# Mutating a nanobody against a bacterial enamine/imine deaminase

Target deaminase: MSRRTVNASNAAAVGPYSHATWAGDLLFCSGQTPLDPSNGKLVDGNVADQTRQCFDNLFQVLEAAGLEPDDVVSVNVYLTDMDDFAQMNEIYATRFSSPYPARTTIGCASLPLGARIEIGLTAKRHS

Starting nanobody (VHH): DVQLQASGGGSVQAGGSLRLSCVASQNGVFSSSVGWYRQVPGSQRERVALIVSEIIRYAGSVEGRFTISRDNAKNSIYLQMNNLKPEDSAVYYCRAYSKTIYWGQGTQVTVSS

Folding the sequences together gives this model.
Amino acid sequence: MSRRTVNASNAAAVGPYSHATWAGDLLFCSGQTPLDPSNGKLVDGNVADQTRQCFDNLFQVLEAAGLEPDDVVSVNVYLTDMDDFAQMNEIYATRFSSPYPARTTIGCASLPLGARIEIGLTAKRHS
Amino acid sequence: DVQLQASGGGSVQAGGSLRLSCVASQNGVFSSSVGWYRQVPGSQRERVALIVSEIIRYAGSVEGRFTISRDNAKNSIYLQMNNLKPEDSAVYYCRAYSKTIYWGQGTQVTVSS
């Protein structure tokens, strides 16, 4: 049985995983660090800048799957420093409209490449 | 400031047709994700049609009757609504998503039985 996968056309190379996979109408997106897809490096800047890039990367995956932010049902946010929550949340609020998807936010010891934030999500294809 | 101007609503008897239009005040607003939503008073807005990239999707309740289209040269999107039913009565809003969300002001569609 082969997985139905989605990969964004301009994304940086990935390891042994896809940008997303389908399970019926559910799309499970891999976590995205704030890598700039044009050079494969983390964006310089504060957590707000990194949050923007994580969402830009995720939304490119959604677009490749024919979905958009209103299709998102669940979001996971991973921070290396919970003092960054307020800046993260300020950017987050601009990326969705009410009613909002479910969300879990946790602190973790570290993230790949020294990123301050990583975001993953699950979306649903409606109709 | 980007503004979306929706128009073309009105009153029509069941079985009739209407064509909604939405014009953006700046270029590029409709280049990514665009859609039409509708709202009955007291309810949440619901998406009836969507274009993302080259993929078009409709709510099941309108599929086969409604057609969304986009004209980037005119900074416009459209919703052709055929075989209208009383349950299609709502305020219709256009929406664009291009790194941020843009909403139109809405246009009333009323379908009498």
């Amino acid at each position: 049985m082969s997985r139905r996968t989605v990969n964004a056309s301009n994304a940086a190379a990935v390891g042994p995983y896809s940008h997303a996979t389908w399970a019926g109408d559910l799309l499970f997106c891999s976590g995205q660090t704030p890598l700039d897809p044009s050079n494969g490096k983390l964006v310089d800047g504060n957590v707000a800048d990194q949050t923007r890039q994580c969402f830009d990367n995720l939304f490119q995956v959604l677009e490749a799957a024919g979905l958009e932010p209103d299709d998102v049902v669940s979001v996971n946010v991973y921070l290396t420093d919970m003092d960054d929550f307020a800046q993260m949340n300020e950017i987050y609020a601009t990326r969705f409209s009410s009613p909002y998807p479910a969300r879990t936010t946790i602190g973790c010891a570290s993230l790949p490449l020294g990123a301050r934030i990583e975001i993953g999500l699950t979306a649903k294809r409606h109709s | 400031d980007v503004q979306l101007q929706a128009s073309g609503g009105g009153s029509v008897q069941a079985g009739g047709s209407l064509r909604l239009s939405c014009v953006a005040s700046q270029n590029g607003v409709f280049s990514s994700s665009v859609g039409w939503y509708r709202q009955v008073p007291g309810s949440q807005r619901e998406r009836v049609a969507l274009i993302v990239s080259e993929i078009i999707r409709y709510a099941g309740s309108v599929e086969g009757r409604f057609t969304i289209s986009r004209d980037n040269a005119k900074n416009s999107i459209y919703l052709q609504m055929n075989n209208l039913k009383p349950e299609d009565s709502a305020v219709y809003y256009c929406r664009a998503y291009s790194k941020t969300i843009y909403w139109g002001q809405g246009t009333q569609v009323t379908v009498s039985s």

## The site

The site centred on an acidic stretch of the target, with E63, D70 and D71 in helices and G66, L67 and E68 in the intervening loop. Target F59, T94 to S97 and the tail, R125 to S127, lay nearby. The starting binder formed salt bridges from its framework R47 to target E68 and D71, and from its CDR3 R95 to target E68 and D70.

All structures and binding effects were predicted by computation, not measured. Numbering runs sequentially along each chain, with no antibody scheme. The starting sequence served as the first lead.

## S32Q/Y58H/A59T

Binder S32 in CDR1 grazed target E63. In CDR2, Y58 made a backbone hydrogen bond to target S127, which A59 brushed. Introduced into the current lead, S32Q/Y58H/A59T produced a loss in predicted binding. No reliable pose emerged to explain why.

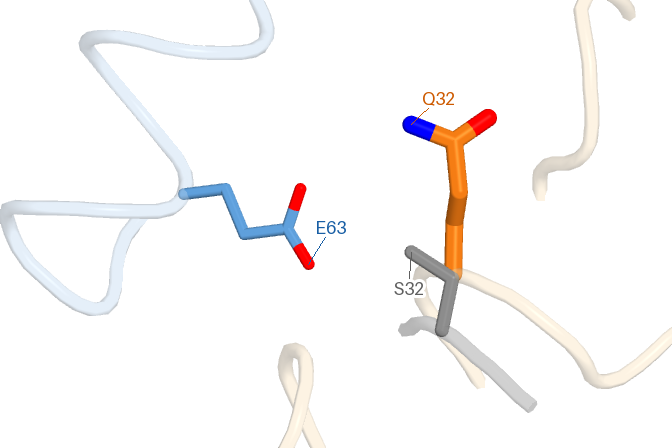
S32Q near target E63, with the old side chain gray, the new one orange and the target blue. In every panel, a dashed line is a polar contact in that particular model; only those that persist from model to model count as bonds in the text.

## S53G

Binder S53 in CDR2 had only marginal contact with target E63. The takeaway for S53G was that modelled binding held about steady. Glycine also skimmed E63, and binder Y97 gained contact with target R95. The serine hydroxyl seemed dispensable, but the lead was unchanged.

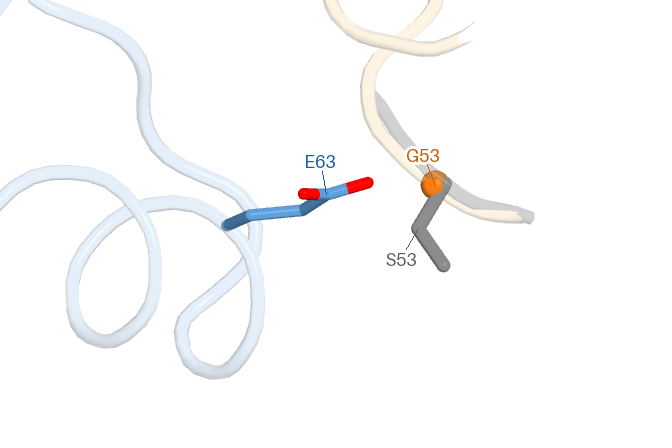
S53G beside target E63.

## V52Y/R57V/I101V

In the binder's CDR2, V52 rested against target E63 and G66 to E68, while R57 hydrogen-bonded to the target's G66 backbone and touched its R125. I101 in CDR3 lay on target F96 and S97. In short, V52Y/R57V/I101V likely bound far worse. The variant could not be placed with confidence; tyrosine may have been too bulky, though no mutation was isolated.

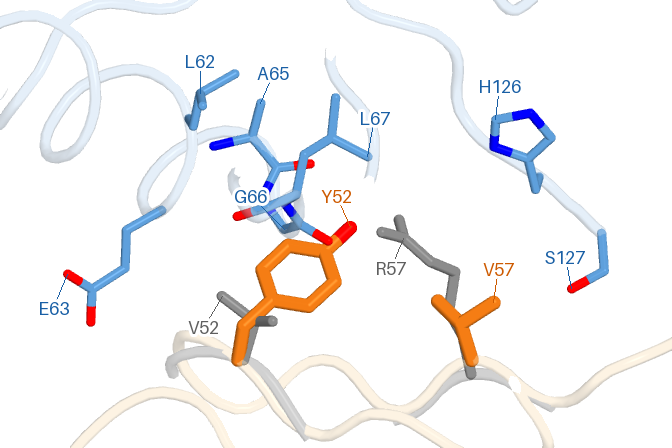
V52Y/R57V overlaid on the earlier pose, with target L62, E63, A65, G66, L67, H126 and S127.

## S32R

The binder's short S32 scarcely reached target E63. The S32R variant was predicted to be a better binder than the current lead, and replaced it. Arginine lay against E63 and formed a salt bridge with it, so length and positive charge probably both helped. Binder S33 also gained contact with target E68, while binder R95 lost its bridge to target D70.

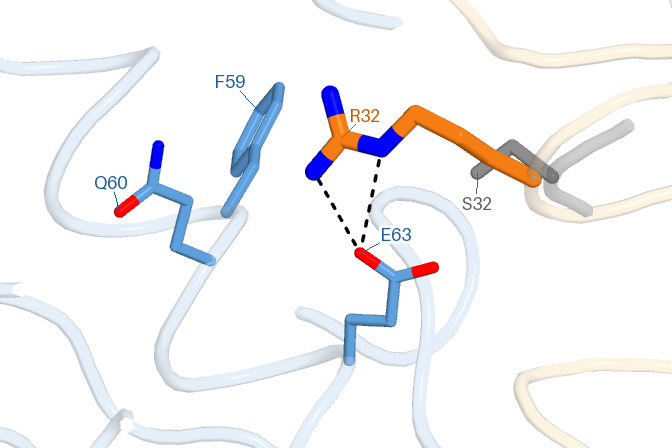
S32R with target F59, Q60 and E63.

## R95N/Y97L/I101M

In the binder's CDR3, R95 paired with target E68 and touched D70, Y97 lay against target F59 and P69, and I101 met target R95 and F96. Computed binding after R95N/Y97L/I101M was far weaker. No dependable pose was found, but giving up a salt bridge and an aromatic ring together was a plausible cause.

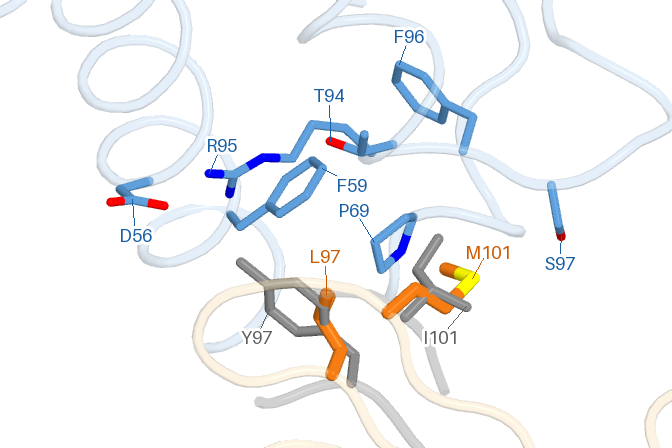
Y97L/I101M with target D56, F59, P69 and T94 to S97.

## I55G/R57L/I101V

Binder I55 in CDR2 brushed target G66. Binder R57 hydrogen-bonded to the target's H126 backbone and lay against the like-charged R125, while binder I101 touched target R95 and F96. In the current lead, I55G/R57L/I101V produced a large predicted loss in binding. The pose was uncertain. Any relief of charge repulsion was apparently outweighed, perhaps partly because a leucine side chain cannot hydrogen-bond.

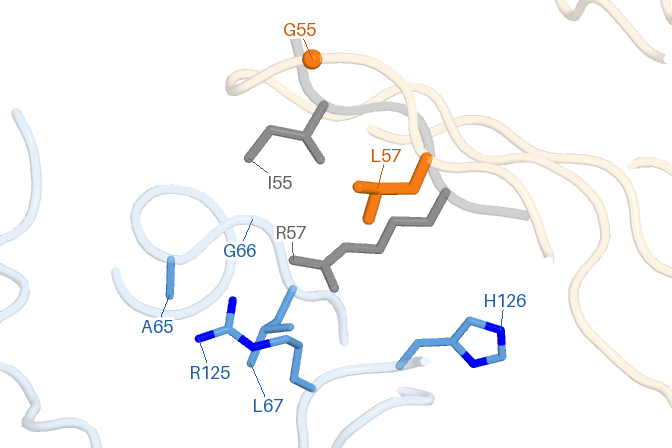
I55G/R57L with target A65, G66, L67, R125 and H126.

## R57T/Y97N/T100S

Binder R57 contacted the target's tail, binder Y97 covered target F59 and P69, and T100 in CDR3 hydrogen-bonded to the target's T94 backbone. The takeaway for R57T/Y97N/T100S was that predicted binding deteriorated sharply. Without a trustworthy pose, reduced reach at binder positions 57 and 97 remained only a possible reason.

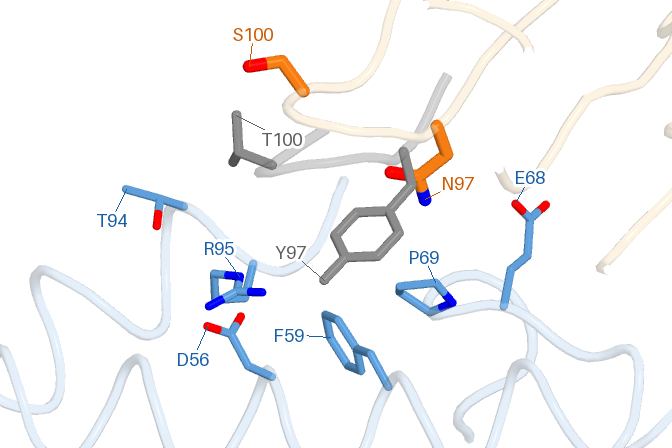
Y97N/T100S with target D56, F59, E68, P69, T94 and R95.

## R32V

Binder R32 engaged target E63 through packing and a salt bridge. The short version for R32V was likely worse binding. Valine hardly reached E63, and binder S33 lost contact with target E68. New hydrogen bonds from binder S53 to target E63 and binder R57 to the target's G66 backbone apparently could not replace the charge pair, and R32 stayed.

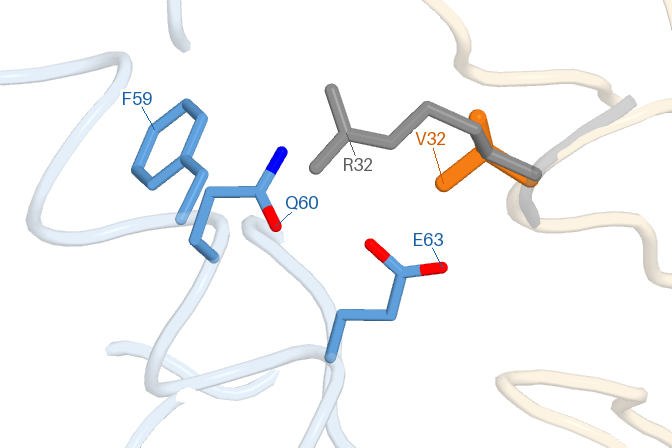
R32V with target F59, Q60 and E63.

## I55N/T100I/I101P

Binder I55 grazed target G66, T100 bonded to the target's T94 backbone, and I101 leaned on target R95 and F96. The I55N/T100I/I101P variant was modelled as a better binder than the current lead, and all three mutations were carried forward.

In the binder, N55 still grazed target G66, I100 settled against target T94, and P101 lightly touched target T94, R95 and S97. Binder Y97 gained a hydrogen bond to the target's R95 backbone and binder K99 bridged to target D56, although binder R32 lost its packing on target E63. Proline restricts the backbone and may have shaped CDR3 favorably, but its contribution was not separated from the others.

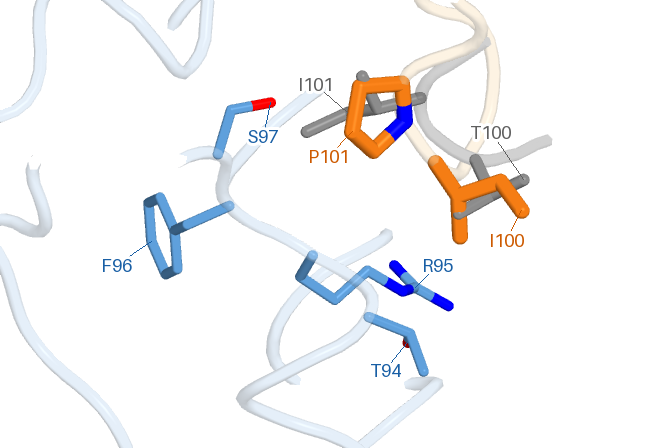
T100I/I101P with target T94 to S97.

## S33T/L50F/I100F

Binder S33 in CDR1 and L50 in CDR2 both pressed against target E68, and I100 against target T94. Binding after S33T/L50F/I100F was expected to be much weaker. No convincing pose resulted. All three side chains grew, so crowding was one possibility.

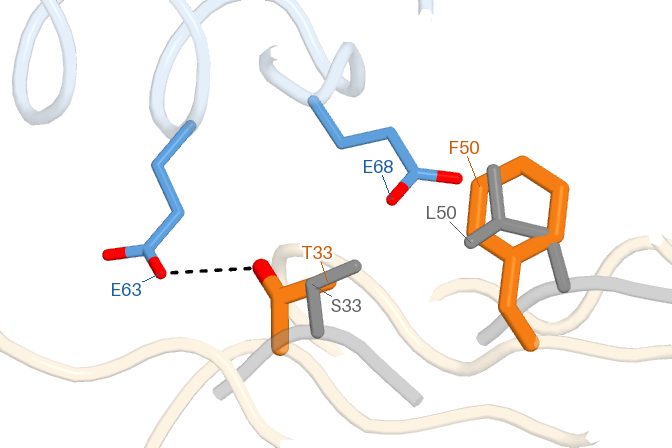
S33T/L50F with target E63 and E68.

## V52A

Binder V52 nestled against target E63, G66 and L67. Introduced into the current lead, V52A produced a steep loss in computed binding. Of those contacts, alanine kept only G66, whose backbone also gained a hydrogen bond from binder R57. Valine's two methyl groups probably filled space along the target loop that alanine left empty.

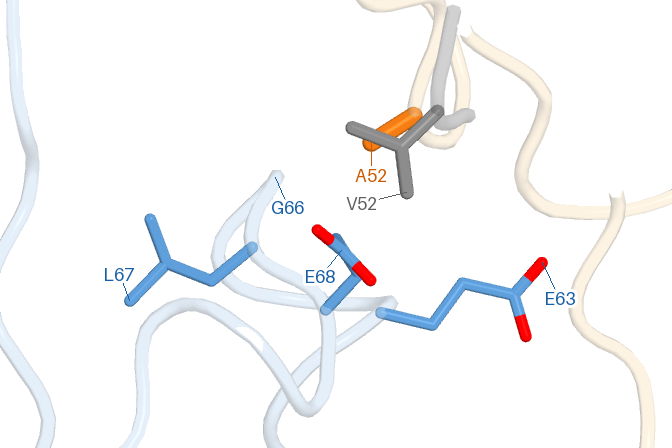
V52A with target E63, G66, L67 and E68.

## S33V/V34A/K99G

Binder S33 touched target E68, while its neighbor V34 had no steady target contact. K99 in CDR3 bridged to target D56 and made a backbone hydrogen bond to target R95. The takeaway for S33V/V34A/K99G was that predicted binding improved, and this became the current lead.

Binder V33 reached both E63 and E68 on the target, binder R32 regained its packing on E63, and A34 made no steady contact. G99 kept the backbone bond without the salt bridge. Valine may have fitted well against the nonpolar stems of the glutamates, though the gain belonged to the three mutations together.

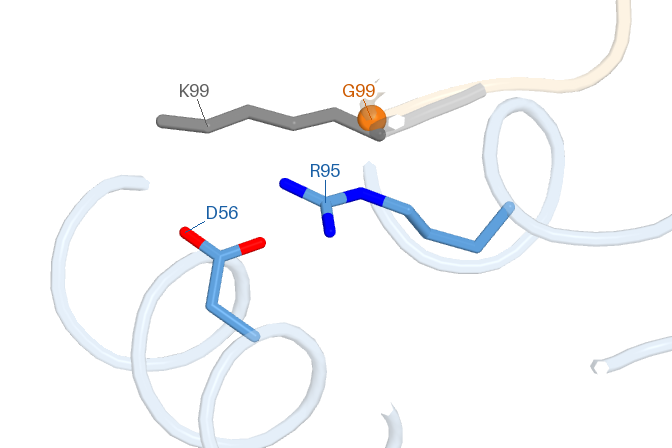
K99G with target D56 and R95.

## N55D

Binder N55 only skimmed target G66. In short, N55D likely left binding about unchanged, and it was not kept. Aspartate remained just as peripheral, which probably explained why its charge was tolerated. Binder R95 lost its bridge to target D70 at little apparent cost.

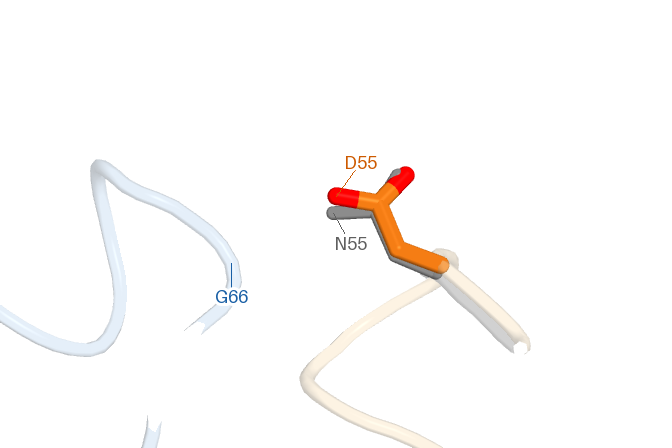
N55D beside target G66.

## S53W/R57K/G99Y

Binder S53 grazed target E63, and G99 made its backbone bond to target R95. Binder R57 now bridged to target D71 while bonding to the target's H126 backbone. The S53W/R57K/G99Y variant was predicted to be a far worse binder than the current lead. Its pose was unresolved, so the cost of two large rings could not be distinguished from that of losing arginine's guanidinium group.

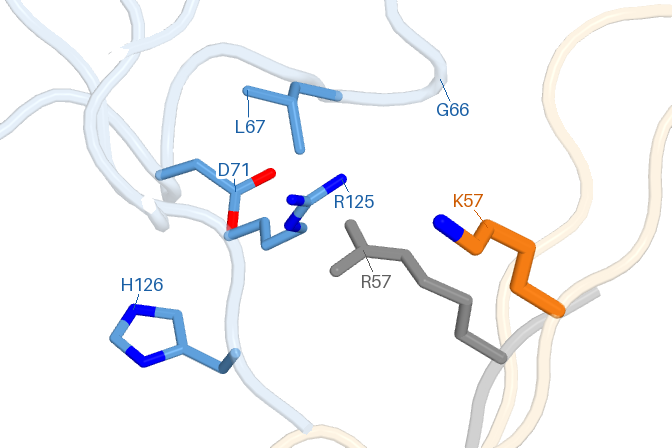
R57K with target G66, L67, D71, R125 and H126.

## G99N

Binder G99 met target R95 through a backbone hydrogen bond. Modelled binding after G99N was about the same, and glycine stayed. The bond persisted, while binder R95 lost its bridge to target D70. Lysine, glycine and asparagine all supported the backbone bond, suggesting that it needed no particular side chain.

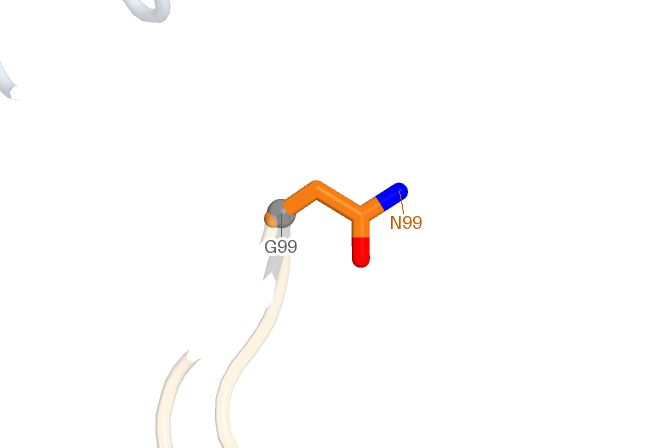
G99N, with no target residue close enough to draw.

## R57E

Binder R57 linked target D71 and the target's H126 backbone. Placed in the current lead, R57E produced a large loss in predicted binding. Glutamate made no steady target contact, probably because it faced the like-charged D71 and could not donate a hydrogen bond. Binder Y37 also lost its bond to target D70, and binder V52 lost contact with target L67 and E68.

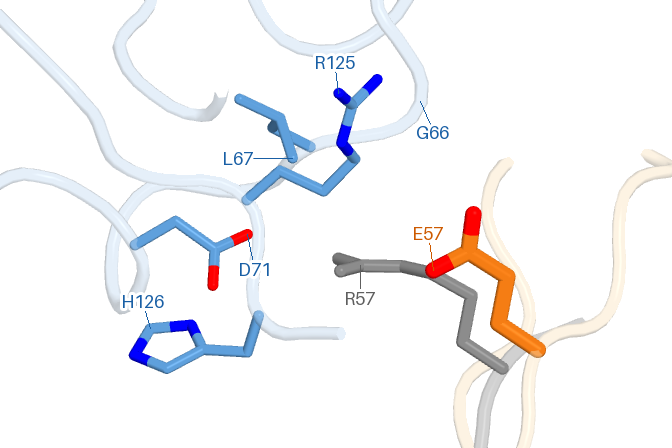
R57E with target G66, L67, D71, R125 and H126.

## The final design

The best design combined S32R/S33V/V34A/I55N/K99G/T100I/I101P. It was predicted to bind far better than the start, with moderate confidence in its interface.

Final sequence: DVQLQASGGGSVQAGGSLRLSCVASQNGVFSRVAGWYRQVPGSQRERVALIVSENIRYAGSVEGRFTISRDNAKNSIYLQMNNLKPEDSAVYYCRAYSGIPYWGQGTQVTVSS

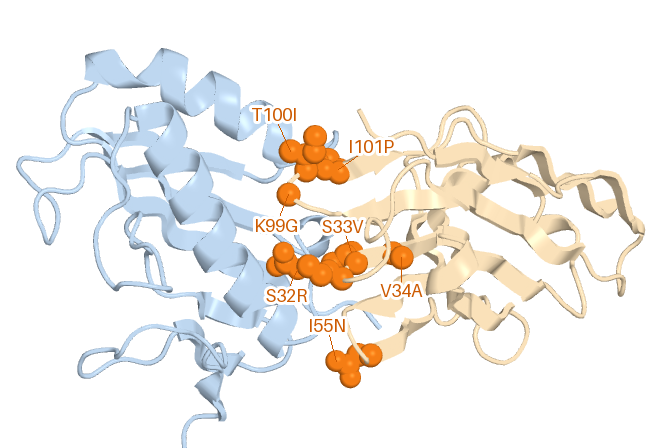
The final complex, with the target pale blue, the binder pale orange and the mutated side chains as orange spheres.

## What this target wanted

The predictions favored arginines facing the target's acids: binder R32 at target E63 and binder R57 at target D71, both supported by single mutations. Binder R47 and R95 supplied further salt bridges but were never tested alone. Compact nonpolar side chains suited the target's E63 to E68 stretch, most clearly binder V52, accompanied by V33 and L50.

In CDR3, the favored design placed aromatic Y97 on target F59 and P69, and I100 and P101 on target T94 and R95, though the evidence came from combined mutations. Framework Y37 and W103 added hydrogen bonds to target D70 and S97. Binder positions 53, 55 and 99 tolerated modest changes.

The predictions argued against a negative charge at binder position 57, shrinking V52 or replacing R32 with a short nonpolar residue. More tentatively, they disfavored new aromatic bulk, since every variant that added a large ring at the interface fared far worse, always alongside other mutations.